# Designing an antibody against a plasmid stabilization protein

The target is a plasmid stabilization protein from the Microgenomates group. Its binding site spans several strands and the adjoining loops, and mixes hydrophobic side chains with many lysines and arginines.

Target sequence: MYEVKFTPKGKRDLKKLSKDIRSRVVKKLEFYSKEPDPLEFSKPLVDLPPATHRFKVGSYRIAFYIEEKIIFIVRIRHRKDIYR

The binder is an antibody Fv, with this starting sequence: VH: EVQLVESGAEVKKPGASVKVSCKASGYTFTTHAIHWVRQAPGQRLEWMGWIRTFDGATKYSQKFQDRVTITRDTSASTAYMELSSLRSEDTAIYYCARLITYSRHYDEGNLLAYISYWGQGTLVTVSS VL: QSALTQPASVSGSPGQSITISCTGTSSNIGGDNFVSWFQQHPGKAPKLMLYDVSNRPSGVSSRFSGSKSGNTASLTISGLQAEDEADYYCSSLDDSAKIVFGGGTKLTVL

Here is the predicted structure of the unmutated complex.
Amino acid sequence: MYEVKFTPKGKRDLKKLSKDIRSRVVKKLEFYSKEPDPLEFSKPLVDLPPATHRFKVGSYRIAFYIEEKIIFIVRIRHRKDIYR
Amino acid sequence: EVQLVESGAEVKKPGASVKVSCKASGYTFTTHAIHWVRQAPGQRLEWMGWIRTFDGATKYSQKFQDRVTITRDTSASTAYMELSSLRSEDTAIYYCARLITYSRHYDEGNLLAYISYWGQGTLVTVSS
Amino acid sequence: QSALTQPASVSGSPGQSITISCTGTSSNIGGDNFVSWFQQHPGKAPKLMLYDVSNRPSGVSSRFSGSKSGNTASLTISGLQAEDEADYYCSSLDDSAKIVFGGGTKLTVL
Repeated sequence: MYEVKFTPKGKRDLKKLSKDIRSRVVKKLEFYSKEPDPLEFSKPLVDLPPATHRFKVGSYRIAFYIEEKIIFIVRIRHRKDIYR
Repeated sequence: EVQLVESGAEVKKPGASVKVSCKASGYTFTTHAIHWVRQAPGQRLEWMGWIRTFDGATKYSQKFQDRVTITRDTSASTAYMELSSLRSEDTAIYYCARLITYSRHYDEGNLLAYISYWGQGTLVTVSS
Repeated sequence: QSALTQPASVSGSPGQSITISCTGTSSNIGGDNFVSWFQQHPGKAPKLMLYDVSNRPSGVSSRFSGSKSGNTASLTISGLQAEDEADYYCSSLDDSAKIVFGGGTKLTVL
């Protein structure tokens, strides 16, 4: 239903995750991409352009925007890293 | 230096509308949302809404959602707040603000990125 | 809109410590909510004193500290000085990305 793509920063963030966290993130992104409205699982972001929303996976946040049925992953950060 | 400069004071009659402007300078306007916050004399701060400046998306307080419209003009680096169907209890100082709602990264170390910026305030007086 | 509950007033003598509470719900304080504190002197715009519960912006004295437990955030001011006399507001970013302000606390330094 939706395709998932990573920006350069999003891909670097994904690679820095531990194997266990990365697996959880990938599985959650697969789940969200198959939903009719992936935004139902998200909350708005206001100060991290170009991201408009974020998903939550445990203590991690996945910032993204959507264009033409593509979920673009902008950042993947631990909750305290995004807020600090 | 970041500045938010608001339009001048307004006097309105009940039932009218007011539109306050907020011109931003000293930063890239599209990087931060603009919030609108009002304060009636002797009263608490009330958040009215924000505009995400890069795409124009808005979020409004439930109290104001039927009467407030927040817009922006990216080419002028300016946000606007329009409040309609004014009543005497809408007499207040109206602030635009750039608030801190998250940290970008803890290891950046730039504490100046964690300062809020407020306009000087616009007094709107509603009287018959 | 939901209000965060603050005491209407607190007072202390120079050199003492005081704490101002800010109580909300699990959807606006108790979760991962971004909580800030503002100081406002009469006739002036609010000044940010703390963000994300306990972080001080550049130029804010280490006398100001913050914490959160459950649904209550707290601002503590140690070594009270006359210039600390002001109104103090907590605010939070709730789970719907809306800002909620507390009712404000008037601090008097006796």

Residues are numbered sequentially along each chain, not by an antibody numbering scheme. All structures and binding outcomes here come from computation, and none is measured. Each design adds one mutation to the current lead, the best design so far, which is initially the starting antibody.

## Heavy-chain CDR-H3 and light-chain CDR-L2

Q: Is the heavy-chain H105W design, mutated in CDR-H3, predicted to be a stronger or a weaker binder than the starting antibody?

A: Stronger, and it becomes the current lead. The histidine only grazes target R77, D81 and R84, whereas the tryptophan packs against target L48, R54, R61, I62, A63 and R77. The antibody shifts its pose, and heavy-chain R104 loses contact with target L48. The large indole ring probably suits this patch because it can cover both hydrophobic groups and the long arms of arginines.

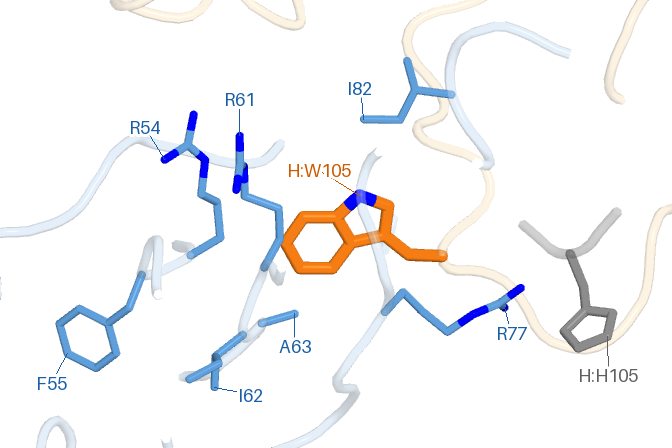
Heavy-chain H105W near target R54, R61, I62, A63 and R77, with the old binder laid onto the new pose, the old side chain gray, the new one orange and target residues blue. Each close-up shows one of several predicted models, with close polar atoms joined by dashes; the discussion ignores those that don't recur across predictions.

Q: Consider light-chain S54Y, in CDR-L2. Does it raise, lower or preserve predicted binding?

A: It preserves it, so the current lead stays. The serine has no stable target contact, and the tyrosine only brushes target K80. A salt bridge appears between light-chain D32 and target R79, without a clear benefit. Added bulk seems to do little when it hardly reaches the target.

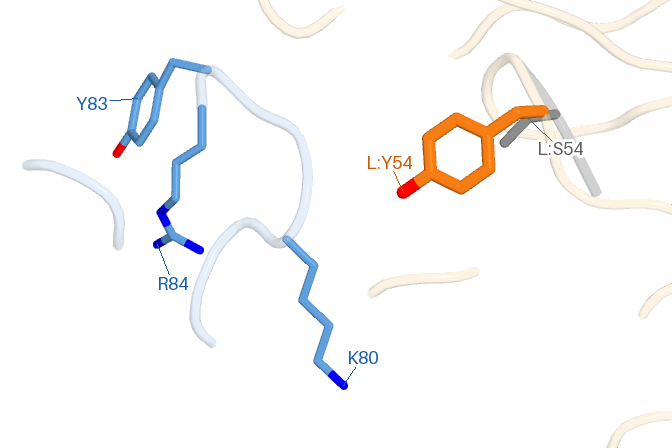
Light-chain S54Y with target K80, Y83 and R84.

## Around target K43 to T52

Q: How should heavy-chain A33V, in CDR-H1, rank against the current lead in predicted binding?

A: Far below it. The alanine's backbone hydrogen-bonds to target D47, but with valine the complex cannot be modelled reliably. A branched side chain may crowd a spot where the two proteins approach closely.

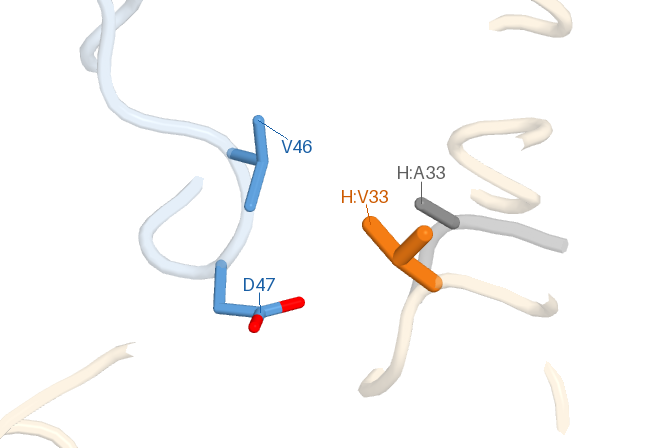
Heavy-chain A33V with target V46 and D47.

Q: Which better describes light-chain D95K, in CDR-L3: a stronger predicted binder than the current lead, or a weaker one?

A: Neither; it is about equivalent and is not kept. The aspartate packs against target K43 and forms a salt bridge with it, while the lysine retains only the packing. Since even a charge reversal is tolerated, this particular bridge appears to contribute little.

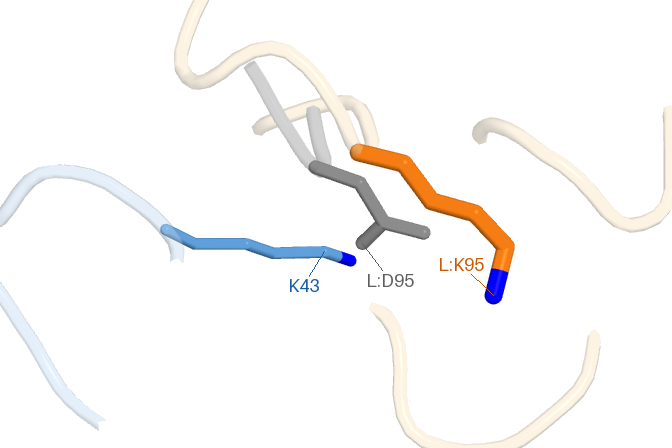
Light-chain D95K with target K43.

Q: Consider heavy-chain R52Y, in CDR-H2. What happens to predicted binding?

A: It falls sharply, and the mutation is dropped. The arginine hydrogen-bonds to the backbone of target L45 and T52 and packs against V46 and T52. The tyrosine design has no dependable pose. A rigid ring with one hydroxyl probably cannot replace arginine's flexible reach and several hydrogen-bond donors.

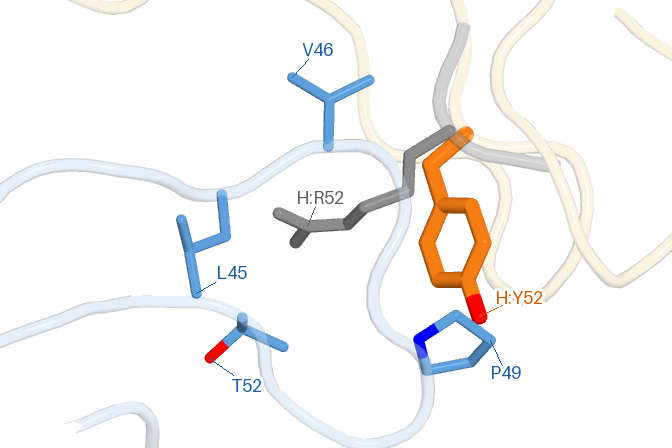
Heavy-chain R52Y, laid onto the earlier design's pose, with target L45, V46, P49 and T52.

## The middle of CDR-H3

Q: Where does heavy-chain R104Y rank against the current lead in predicted binding?

A: Above it, so it becomes the current lead, with W105 retained. The arginine makes a backbone hydrogen bond to target R77. The tyrosine instead packs against target R61, and neighbouring heavy-chain W105 gains contact with target L45. A likely explanation is that the mutation removes a positive charge from a basic region and supplies a ring that can lie against arginine.

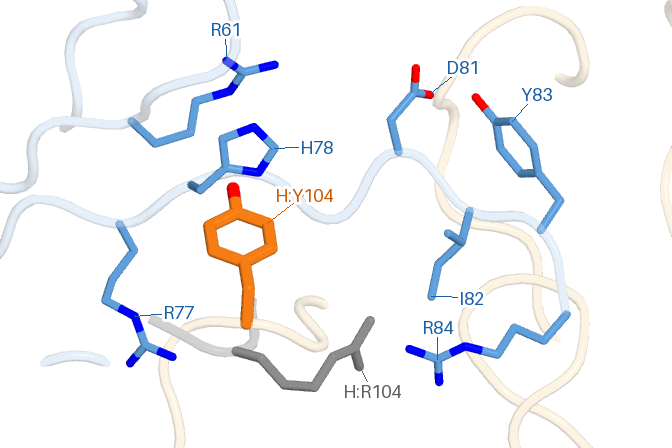
Heavy-chain R104Y with target R61, R77, H78 and I82.

Q: Is heavy-chain Y106Q expected to bind more strongly or more weakly than the current lead?

A: Neither; it binds about equally in the prediction and is not adopted. The tyrosine lightly touches target D47, and the glutamine lightly touches target R77. Trading one marginal contact for another apparently matters little.

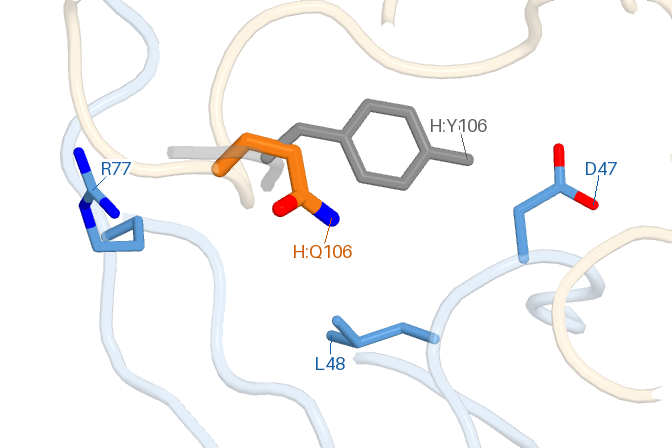
Heavy-chain Y106Q with target D47, L48 and R77.

## CDR-H2 and CDR-L3 near target K43 and V46

Q: Consider heavy-chain W50M, in CDR-H2. Does it raise, lower or preserve modelled binding?

A: It lowers it greatly, leaving the current lead in place. The tryptophan packs against target V46, while the methionine design yields no trustworthy arrangement. Methionine is also hydrophobic, so the broad, rigid shape of the indole is probably what matters here.

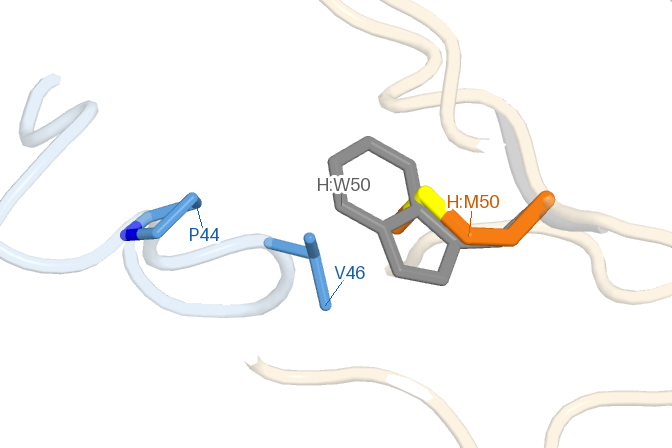
Heavy-chain W50M, laid onto the earlier design's pose, with target P44 and V46.

Q: How should light-chain L93E, in CDR-L3, rank against the current lead in predicted binding?

A: Far above it, and it joins heavy-chain Y104 and W105 in the current lead. The leucine makes no lasting contact, whereas the glutamate packs against target K43 and forms a salt bridge with it. Heavy-chain Y102 and light-chain N33 gain hydrogen bonds to the same lysine, and heavy-chain E108 gains a salt bridge with target K80. Meanwhile, heavy-chain Y102 loses its packing with target L45, and light-chain D95 loses its packing with K43.

The glutamate seems to organize a polar network around K43. Comparison with light-chain D95K suggests that the placement of an acid matters as much as its charge.

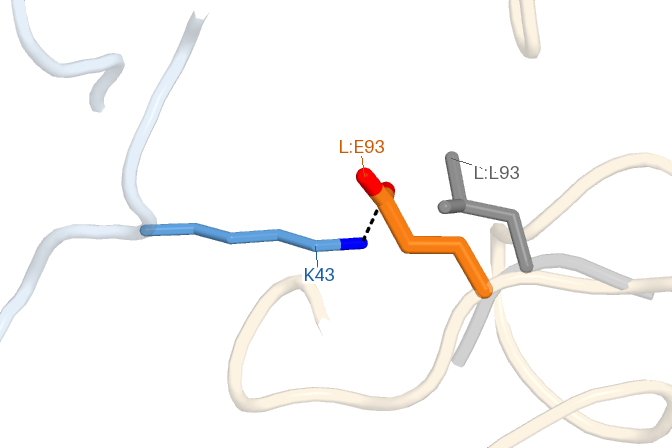
Light-chain L93E with target K43.

## The aromatic contacts of CDR-H3 and CDR-H2

Q: Which better describes heavy-chain Y104L: a stronger predicted binder than the current lead, or a weaker one?

A: A much weaker one, so the tyrosine stays. In the current lead, it packs against target R61 and R79, and its backbone hydrogen-bonds to R77. Leucine only packs against R77. Heavy-chain W105 also loses target L45 and R54, and heavy-chain Y102 trades its hydrogen bond to K43 for packing on L45. Hydrophobicity alone appears insufficient, perhaps because leucine lacks a flat aromatic face for the arginines.

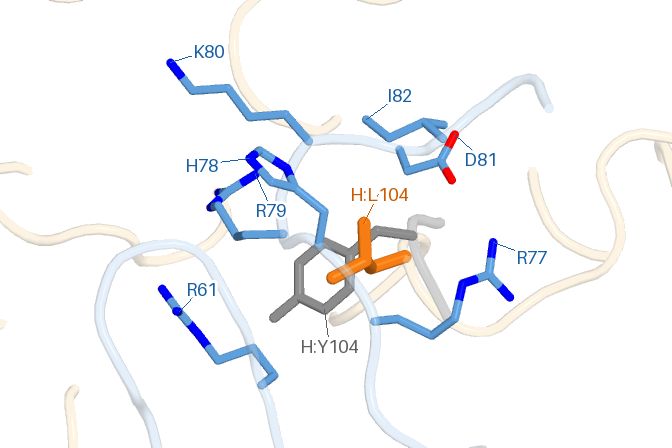
Heavy-chain Y104L with target R61, R77 and R79.

Q: Consider heavy-chain F54H, in CDR-H2. How does predicted binding respond?

A: It drops steeply, and the mutation is discarded. The phenylalanine rests against target P49, P50 and T52, but the histidine design cannot be placed with confidence. Prolines pair well with aromatic faces, and histidine's smaller, more polar ring is probably a poor substitute on this surface.

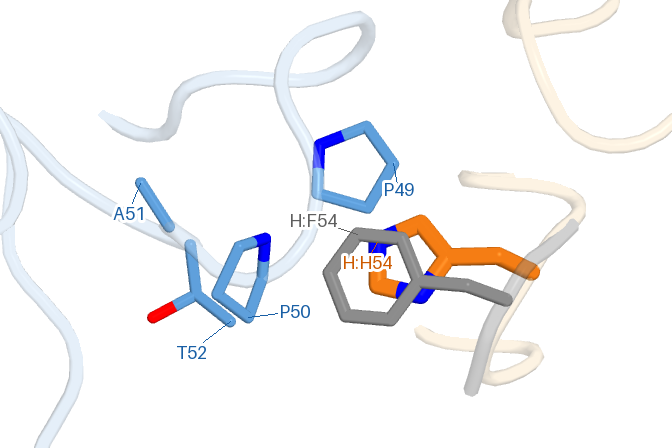
Heavy-chain F54H with target P49, P50, A51 and T52.

Q: Where does heavy-chain Y104G rank against the current lead in modelled binding?

A: Far below it. The tyrosine's contacts with target R61, R77 and R79 give way to glancing ones with L45, D47 and I82, and the pose shifts. In the heavy chain, Y102 loses its hydrogen bond to target K43, W105 loses R54, and Y106 loses a hydrogen bond to the D47 backbone.

New contacts do not compensate: heavy-chain W105 and Y114 reach target I82 and Y83, respectively, and light-chain D52 forms a salt bridge with target R79. As with leucine, the losses spread, suggesting that the tyrosine helps position the whole loop.

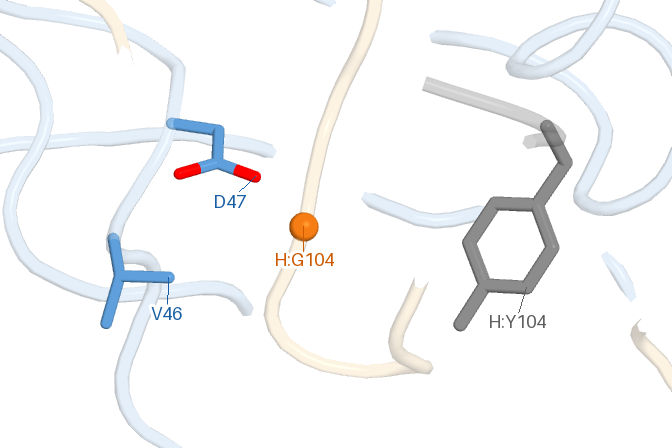
Heavy-chain Y104G with target V46 and D47, the old binder laid onto the new pose.

## The heavy chain at target V46

Q: Is heavy-chain R52Q predicted to be a stronger or a weaker binder than the current lead?

A: Much weaker, and it is not kept. Arginine bonds to the backbone of target L45 and T52 and packs against V46 and T52, whereas glutamine leaves the pose uncertain. Glutamine can donate hydrogen bonds, but it is shorter and neutral. Together with the tyrosine result, this points to a need for arginine's combination of length, charge and donor geometry.

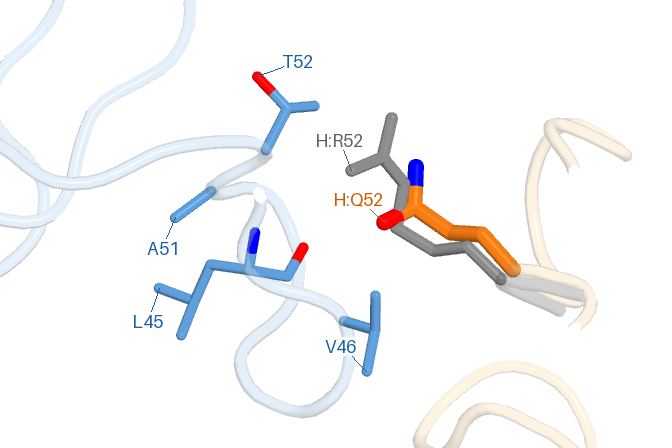
Heavy-chain R52Q, laid onto the earlier design's pose, with target L45, V46, A51 and T52.

Q: Consider heavy-chain A33G. Does it raise, lower or preserve predicted binding?

A: It lowers it severely, so the alanine stays. In the current lead, alanine packs against target V46 and makes a backbone hydrogen bond to D47. No reliable pose emerges with glycine, which removes the methyl group and may loosen the backbone that supplies the bond.

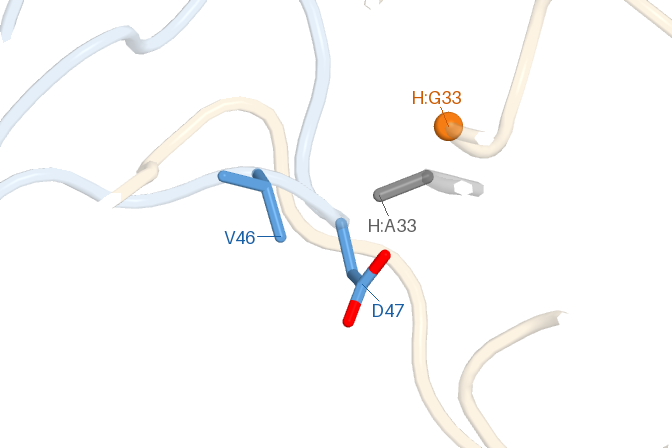
Heavy-chain A33G, laid onto the earlier design's pose, with target V46 and D47.

Q: How does heavy-chain A33V rank in predicted binding against the current lead, which now includes heavy-chain Y104 and light-chain E93?

A: Far below it again. The alanine's contacts with target V46 and D47 are replaced by no well-defined pose, despite the improvements elsewhere. With both a smaller and a larger residue faring badly, the space seems closely fitted to a methyl group.

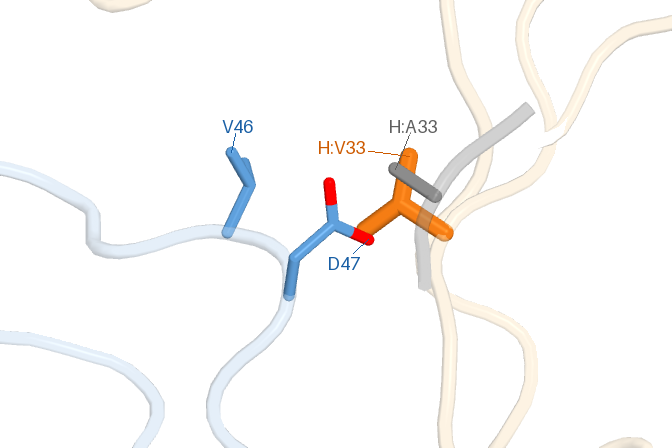
Heavy-chain A33V with target V46 and D47.

## What the target wants from a binder

The best design carries heavy-chain R104Y and H105W and light-chain L93E. It is predicted to bind far better than the starting antibody, with a confidently modelled interface.

Its sequence is: VH: EVQLVESGAEVKKPGASVKVSCKASGYTFTTHAIHWVRQAPGQRLEWMGWIRTFDGATKYSQKFQDRVTITRDTSASTAYMELSSLRSEDTAIYYCARLITYSYWYDEGNLLAYISYWGQGTLVTVSS VL: QSALTQPASVSGSPGQSITISCTGTSSNIGGDNFVSWFQQHPGKAPKLMLYDVSNRPSGVSSRFSGSKSGNTASLTISGLQAEDEADYYCSSEDDSAKIVFGGGTKLTVL

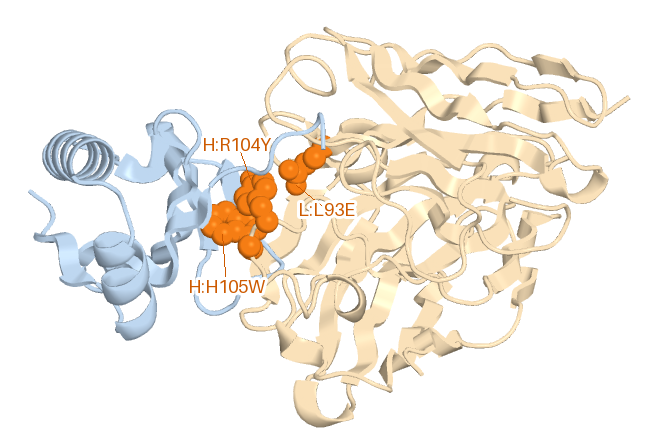
The whole final complex, with the target pale blue, the binder pale orange and side chains that differ from the start as orange spheres.

Along target V46 to T52, the predictions favor a precise heavy-chain fit: a small A33, a broad W50, an R52 that reaches the target backbone, and a nonpolar aromatic F54 against the prolines. Every replacement tried at these positions is strongly disfavored.

Around target R61 and R77, they favor large aromatics in CDR-H3, with heavy-chain Y104 against the arginines and W105 covering the mixed hydrophobic and basic patch. At target K43, they favor an acid at light-chain position 93. Light-chain positions 54 and 95 and heavy-chain position 106 tolerate the mutations tried but gain nothing clear from them.

The predictions argue against resizing heavy-chain A33, substituting loosely similar residues in CDR-H2, or giving up the ring at heavy-chain position 104.